The target is a site-specific integrase from Alphaproteobacteria.

Target sequence: MAGRQAKILTSGELRRLLAHTRRSPTPERDRVIVLLSVRAGLRACEIAGLDWSMVTDARGQVSNIIELRDAIAKKGSGRRIPIHPELSQALVKLAPKALRIGPVVRSLRGGGMRANSIVNWFSCAFHAIGADGCSSHSGRRTFVTAAAKAAHRAGASLRDVQLLAGHQSIETTQRYIDGDSRAQHRLVHTL

Starting nanobody, numbered sequentially along the chain: EVQLVESGGGQVETGGSLRLSCQASGSTSSIQAMAWFRQRPGKEREFVATIFLRSGETTYGSSVKGRFTISRDNAKSTVYLQMNSLKPEDTAVYYCYAVSRNYSSWGQGTQVTVSS

Predicted complex (target, then binder):
Amino acid sequence: MAGRQAKILTSGELRRLLAHTRRSPTPERDRVIVLLSVRAGLRACEIAGLDWSMVTDARGQVSNIIELRDAIAKKGSGRRIPIHPELSQALVKLAPKALRIGPVVRSLRGGGMRANSIVNWFSCAFHAIGADGCSSHSGRRTFVTAAAKAAHRAGASLRDVQLLAGHQSIETTQRYIDGDSRAQHRLVHTL
Amino acid sequence: EVQLVESGGGQVETGGSLRLSCQASGSTSSIQAMAWFRQRPGKEREFVATIFLRSGETTYGSSVKGRFTISRDNAKSTVYLQMNSLKPEDTAVYYCYAVSRNYSSWGQGTQVTVSS
């Protein structure tokens, strides 16, 4: 257990964070930053490196899956992440189809936003909304936790959560799972 | 790395026409697409038209389709916006935008005013 794990976002904190993006000079971009973290579980370095080619089809339409390439993933852990409807809508609004070229998240000068700038963006945003203990890792931790809790209902396994998170070891994914007596009761009754 | 200079703005009566130009300079060979955006008074900047420089494929915003035409002259590193059947609601600052994989750039804008 790392001693400095970022806090998971409550639904209220997520709502305030998204409201904060609407007051930004770049509201569509900043909303995408938040949703890449919370709905796709991307790390700050992966958000910074995300290219439109990883989220669009050959015609430039937003696809149903993120093809995260090894080159931008931590330790070469490229992976395929289905795109949540909220994230899909935010990507469509961020840029017209014809302009979905290069970095998804651009700085005001037009190049890709750096990973450190995304970390700082989250730090400032969480301070502004009073979300003590949250950081650029909070959205990803929220994503993995929610995926682990929802896995049985979706017909998915812990392996599916591991693959979505890009975890090298299943032991890392297991830390998001608690025993649930109601679930255990249901499991036994399905045998 | 890429500088964009718009020209051709001005005042015109309803029903009239204007042609905007945007000339790119600098590292222009890397530009994949160029576009026009506009900002009407009190409104957010909105998409008008774009052209892929290699293929010539174009896309238009719904409010201008059929009235505006974007075109290119790759030898001059220039794109044009032909604006026909102008309406007072077309009054805006028109901005040129250029994009490549690793860079994007905005022009300074040119004013178009359509009088009734």
């Amino acid at each position: 257990m790392a001693g400095r794990q970022a806090k998971i976002l409550t639904s209220g904190e997520l709502r305030r964070l998204l409201a904060h993006t609407r007051r930004s000079p770049t509201p569509e971009r900043d909303r995408v930053i938040v949703l890449l973290s919370v709905r796709a579980g991307l790390r700050a370095c992966e958000i910074a490196g995300l290219d439109w080619s990883m989220v669009t089809d050959a015609r430039g339409q937003v696809s149903n899956i993120i093809e995260l390439r090894d080159a931008i993933a931590k330790k070469g852990s490229g992976r395929r992440i289905p795109i949540h409807p909220e994230l899909s809508q935010a990507l469509v609004k961020l840029a017209p189809k014809a302009l979905r070229i290069g970095p998804v998240v651009r700085s005001l000068r037009g190049g890709g936003m750096r990973a450190n700038s995304i970390v700082n963006w989250f730090s400032c945003a969480f301070h502004a909304i009073g979300a003590d203990g949250c950081s650029s890792h909070s959205g990803r931790r929220t994503f993995v936790t929610a995926a682990a809790k929802a896995a049985h209902r979706a017909g998915a396994s812990l392996r599916d959560v591991q693959l979505l998170a890009g975890h090298q070891s299943i032991e890392t994914t297991q830390r998001y799972i608690d025993g649930d007596s109601r679930a255990q009761h249901r499991l036994v009754h399905t045998l | 790395e890429v500088q964009l200079v718009e020209s051709g703005g001005g005042q015109v009566e309803t029903g009239g026409s204007l042609r905007l130009s945007c000339q790119a300079s600098g590292s222009t060979s890397s530009i994949q697409a160029m576009a026009w955006f506009r900002q009407r008074p009190g409104k957010e900047r909105e998409f008008v038209a774009t052209i892929f420089l290699r293929s010539g494929e174009t896309t238009y915003g719904s409010s201008v389709k059929g009235r505006f035409t974007i075109s290119r002259d790759n030898a001059k590193s220039t794109v044009y916006l032909q604006m026909n059947s102008l309406k007072p609601e077309d009054t805006a600052v028109y901005y040129c935008y250029a994009v490549s994989r690793n860079y994007s750039s905005w022009g300074q804008g040119t004013q178009v005013t359509v009088s009734s």

All structures and outcomes here are computed predictions, and none comes from an experiment.

The first trial changes the binder's glutamine 32 to tyrosine, in CDR1, and the variant scores far below the starting design. Gln32 rests against the target's Ile101, whereas with tyrosine the binder cannot be placed reliably. A rigid aromatic ring may be hard to fit where a slender, flexible side chain lies. The starting design remains the template, the design on which the next change is made.

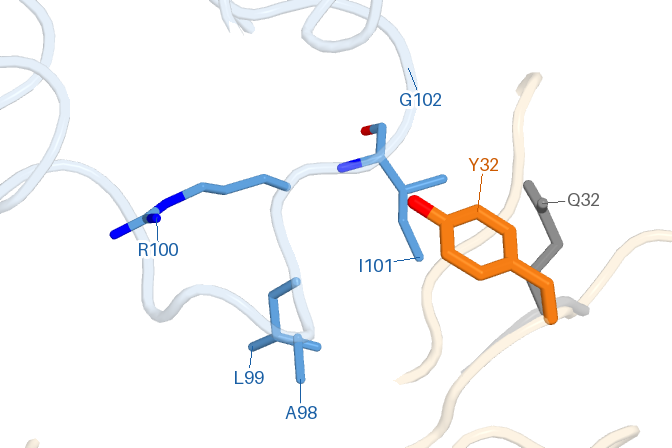
Glutamine 32 (gray) to tyrosine (orange), overlaid on the earlier pose, with target residues Ala98 to Gly102 in blue. These views use one predicted model apiece and draw its polar contacts as dashes; the text counts only contacts that most of the models share.

Changing the neighbouring alanine 33 to isoleucine brings a predicted loss. Ala33 only grazes the target's Ala98, Leu99 and Ile101, and the variant's placement is uncertain. Although that patch is hydrophobic, a light contact need not mean spare room, and the branched side chain may crowd it.

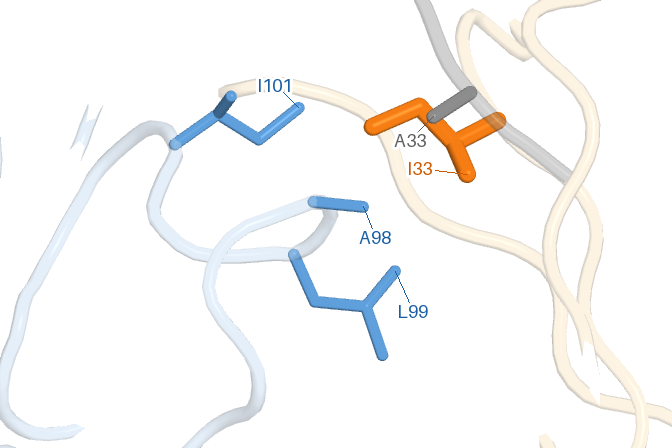
Alanine 33 to isoleucine, with the target's Ala98, Leu99 and Ile101.

In CDR2, threonine 50 to valine underperforms in silico. Thr50 sits against the target's Ala98, and the valine variant has no dependable binding geometry. The two side chains are nearly the same shape, so the hydroxyl may matter, but the contacts do not show why.

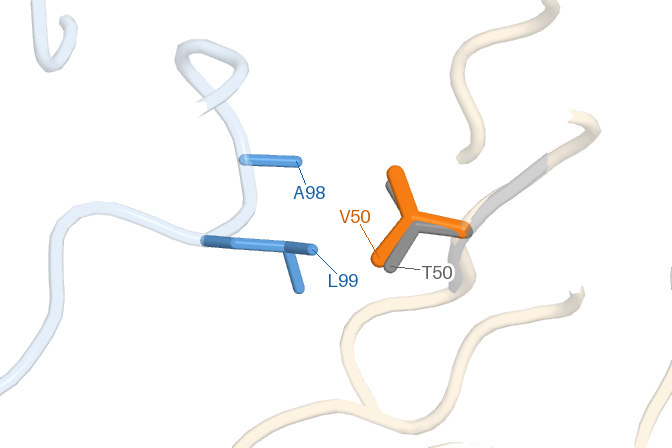
Threonine 50 to valine, overlaid on the earlier pose, with the target's Ala98 and Leu99.

Serine 104 to threonine, in CDR3, ranks better and becomes the template. Ser104 touches the target's Gly110 and hydrogen bonds to its backbone. Thr104 gives up that hydrogen bonding but lies against both Gly110 and Arg106, while the binder's Phe52 gains contact with the target's Ile101. The added methyl group seems to offer a closer fit that outweighs the lost polar interactions.

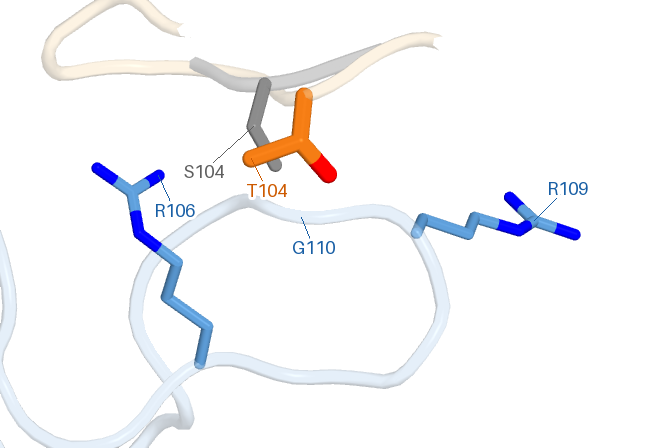
Serine 104 to threonine, with the target's Arg106, Arg109 and Gly110.

With arginine 101 to proline, also in CDR3, the predicted loss is large. The binder's Arg101 forms a salt bridge with the target's Asp51, and without it no credible complex emerges. Proline both removes the charge and constrains the backbone, and this trial cannot separate the two effects.

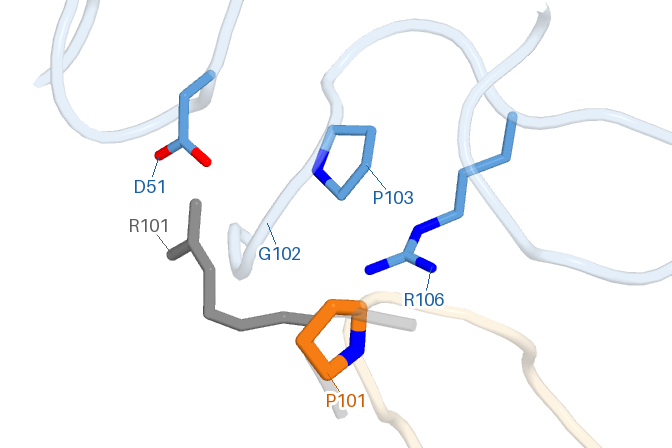
Arginine 101 to proline, with the target's Asp51, Gly102, Pro103 and Arg106.

Asparagine 102 to alanine scores level with the template, which is kept. Either residue at this CDR3 position merely brushes the target's Arg106, Gly110 and Gly111, so the amide side chain appears to contribute little.

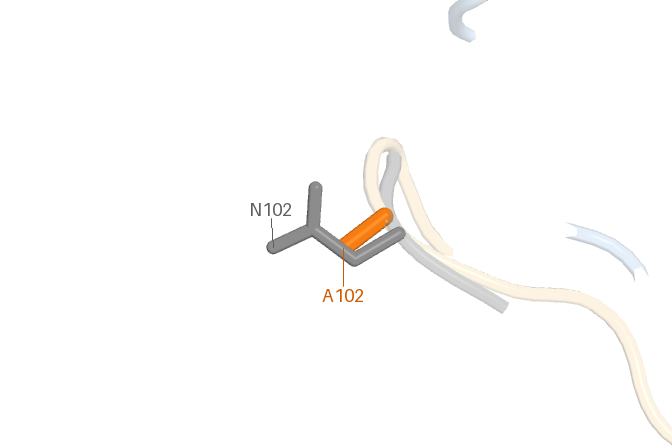
Asparagine 102 to alanine, with no target residue near enough to be drawn.

The next trial changes valine 99 to isoleucine, in CDR3, for a predicted gain that is carried forward. Val99 contacts the target's Ile101, and Ile99 keeps that contact while reaching Arg106. The binder's framework residue Phe47 also comes to rest on the target's Leu99. One extra carbon probably fills space between the two target side chains while preserving valine's branched shape.

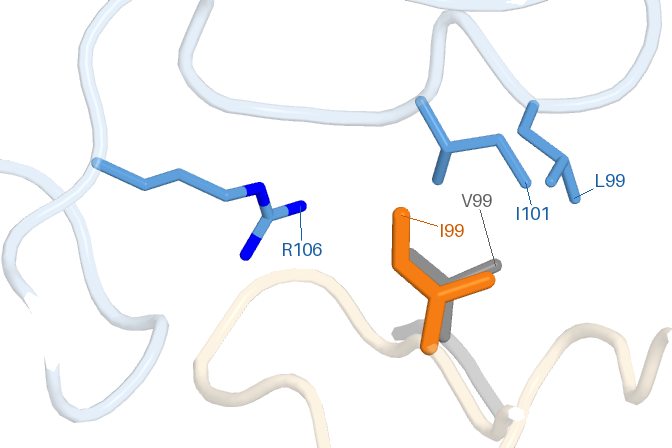
Valine 99 to isoleucine, with the target's Leu99, Ile101 and Arg106.

Isoleucine 99 to proline ranks far worse than this new template. The packing against the target's Ile101 and Arg106 gives way to an uncertain arrangement. Proline's ring folds back onto its own backbone, so it probably lacks the reach and may also distort the start of the loop.

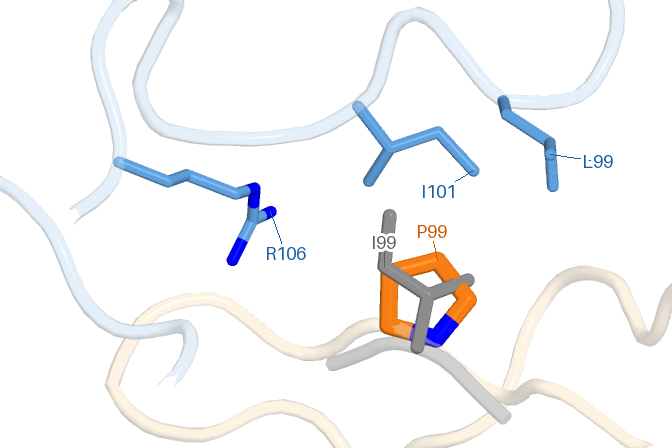
Isoleucine 99 to proline, with the target's Leu99, Ile101 and Arg106.

Arginine 101 to glycine underperforms by a wide margin in silico. In the template, the binder's Arg101 pairs with the target's Asp51 and makes a backbone hydrogen bond to Arg106, but the variant cannot be positioned with confidence. Flexible glycine and rigid proline both remove the salt bridge, making it the likeliest shared cause, though either could also disturb the loop's shape.

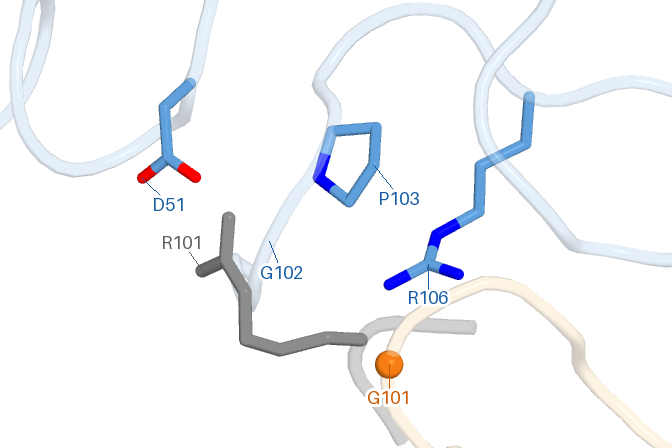
Arginine 101 to glycine, overlaid on the earlier pose, with the target's Asp51, Gly102, Pro103 and Arg106.

Back in CDR1, alanine 33 to methionine scores far below the template. Ala33 now just skims the target's Leu99 and Ile101, and methionine leaves the complex poorly defined. Since this unbranched, flexible side chain loses as isoleucine does, size seems a better explanation than branching.

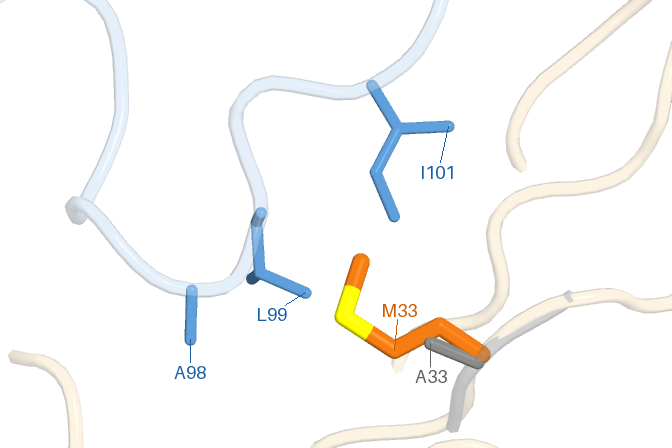
Alanine 33 to methionine, overlaid on the earlier pose, with the target's Ala98, Leu99 and Ile101.

A large predicted loss follows from tyrosine 97 to leucine, at the base of CDR3. Tyr97 lies against the target's Leu99, as do the binder's Ala35, Phe37 and Phe47, and the variant yields no trustworthy model of the complex. Leucine is hydrophobic too, but it may be unable to replace the broad ring as one wall around that target side chain.

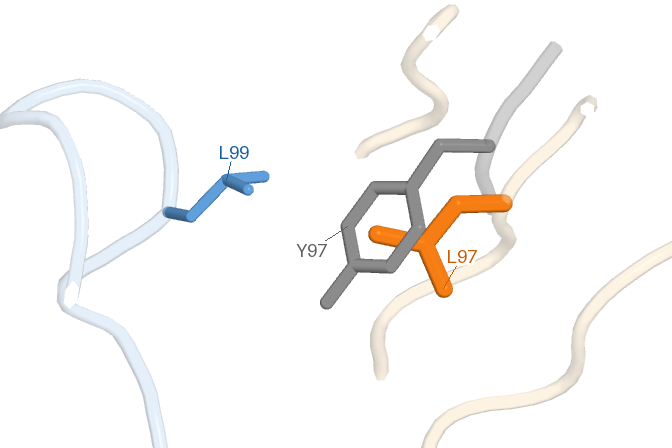
Tyrosine 97 to leucine, with the target's Leu99.

Glutamine 32 to tryptophan ranks much worse. By now the binder's Gln32 makes only glancing contact with the target's Ile101, yet replacing it leaves the binding mode unresolved. Together with the tyrosine result, this suggests that the position is a poor fit for large rings, even beside a hydrophobic residue.

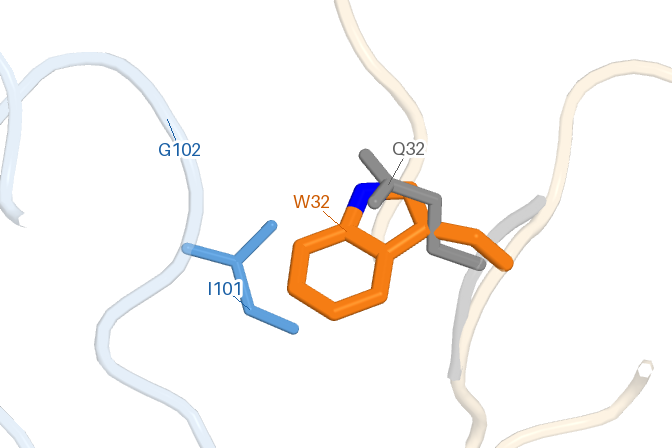
Glutamine 32 to tryptophan, overlaid on the earlier pose, with the target's Ile101 and Gly102.

Isoleucine 99 to alanine falls far below the template in predicted rank. Where isoleucine spans the target's Ile101 and Arg106, a lone methyl group would probably leave a gap, and the variant has no well-supported position on the target.

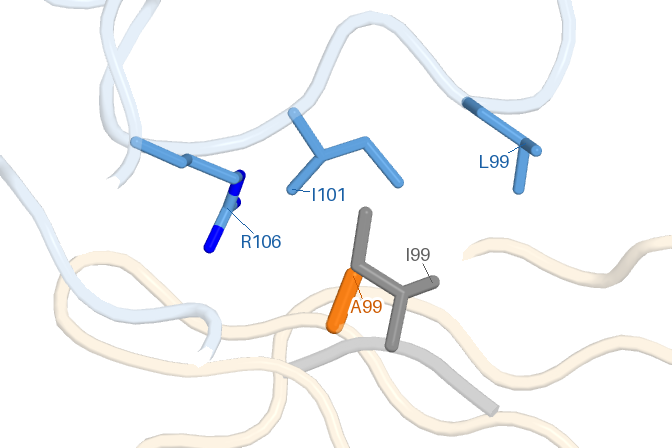
Isoleucine 99 to alanine, with the target's Leu99, Ile101 and Arg106.

For isoleucine 99 to tyrosine, the computed result is a large loss. The fit against the target's Ile101 and Arg106 again gives way to an unreliable model. With both smaller and larger replacements losing, the site appears to select a medium-sized, branched aliphatic group.

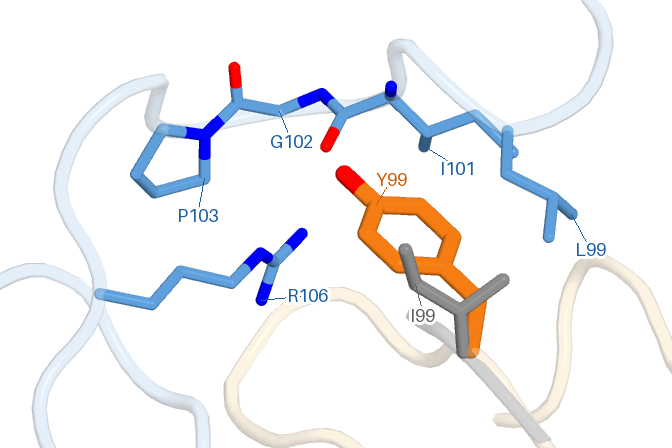
Isoleucine 99 to tyrosine, overlaid on the earlier pose, with the target's Leu99, Ile101, Gly102, Pro103 and Arg106.

Tyrosine 103 to phenylalanine, in CDR3, outperforms the template in silico and takes its place. Both rings lie only at the fringe of the target's Arg106, Arg109, Gly110 and Gly111. The hydroxyl appears dispensable, but the unchanged contacts do not explain why removing it helps.

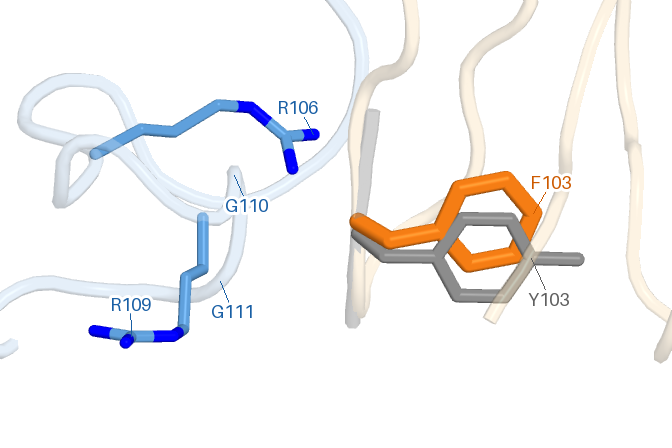
Tyrosine 103 to phenylalanine, with the target's Arg106, Arg109, Gly110 and Gly111.

Asparagine 102 to serine ranks about the same as the template and is not adopted. At this stage the binder's Asn102 forms a hydrogen bond with the target's Gly111, and Ser102 keeps it. The bond joins backbone to backbone, which plausibly explains the tolerance and agrees with the neutral result for alanine.

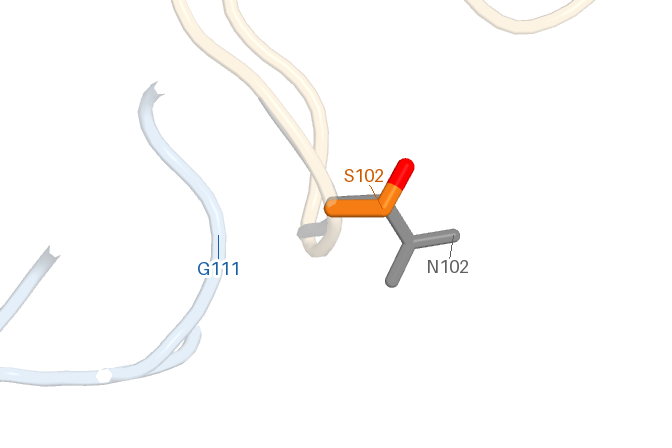
Asparagine 102 to serine, with the target's Gly111.

The best design carries three changes, all in CDR3: valine 99 to isoleucine, tyrosine 103 to phenylalanine and serine 104 to threonine. It ranks far better than the starting nanobody, and its interface is predicted with confidence.

Final sequence: EVQLVESGGGQVETGGSLRLSCQASGSTSSIQAMAWFRQRPGKEREFVATIFLRSGETTYGSSVKGRFTISRDNAKSTVYLQMNSLKPEDTAVYYCYAISRNFTSWGQGTQVTVSS

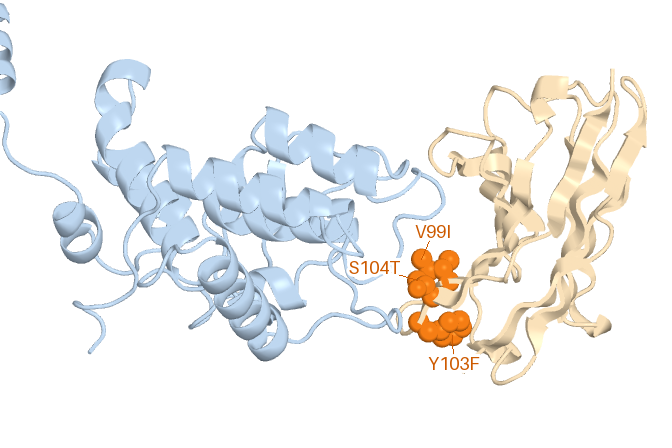
The whole final complex, with the target in pale blue, the binder in pale orange and the changed side chains as orange spheres.

For this target, the predictions favor a close hydrophobic fit around the loop from Pro96 to Ile101. The binder's Ala35, Phe37, Phe47 and Tyr97 surround the target's Leu99, with the two phenylalanines also covering Pro96, while the binder's Thr59 meets Ala98 and its Phe52 meets Ile101. Of these binder positions only 97 is tested, and there the aromatic ring is preferred to leucine. At the edge, the binder's Glu44 forms a salt bridge with the target's Lys93 but also sits near the like-charged Glu28, a balance that no trial probes.

In CDR3, the predictions favor isoleucine at 99 to span the target's Ile101 and Arg106, arginine at 101 to pair with Asp51, phenylalanine at 103, and threonine at 104 against Arg106 and Gly110. Binder residues 100 to 102 add backbone hydrogen bonds to the target's Arg106 and Gly111, and position 102 tolerates the small side chains tried. The changes to avoid, by these predictions, are large rings at binder position 32, extra bulk at 33, valine at 50, proline, alanine or tyrosine at 99, and proline or glycine at 101. Every predicted gain comes from adding or removing a single carbon or hydroxyl group in CDR3.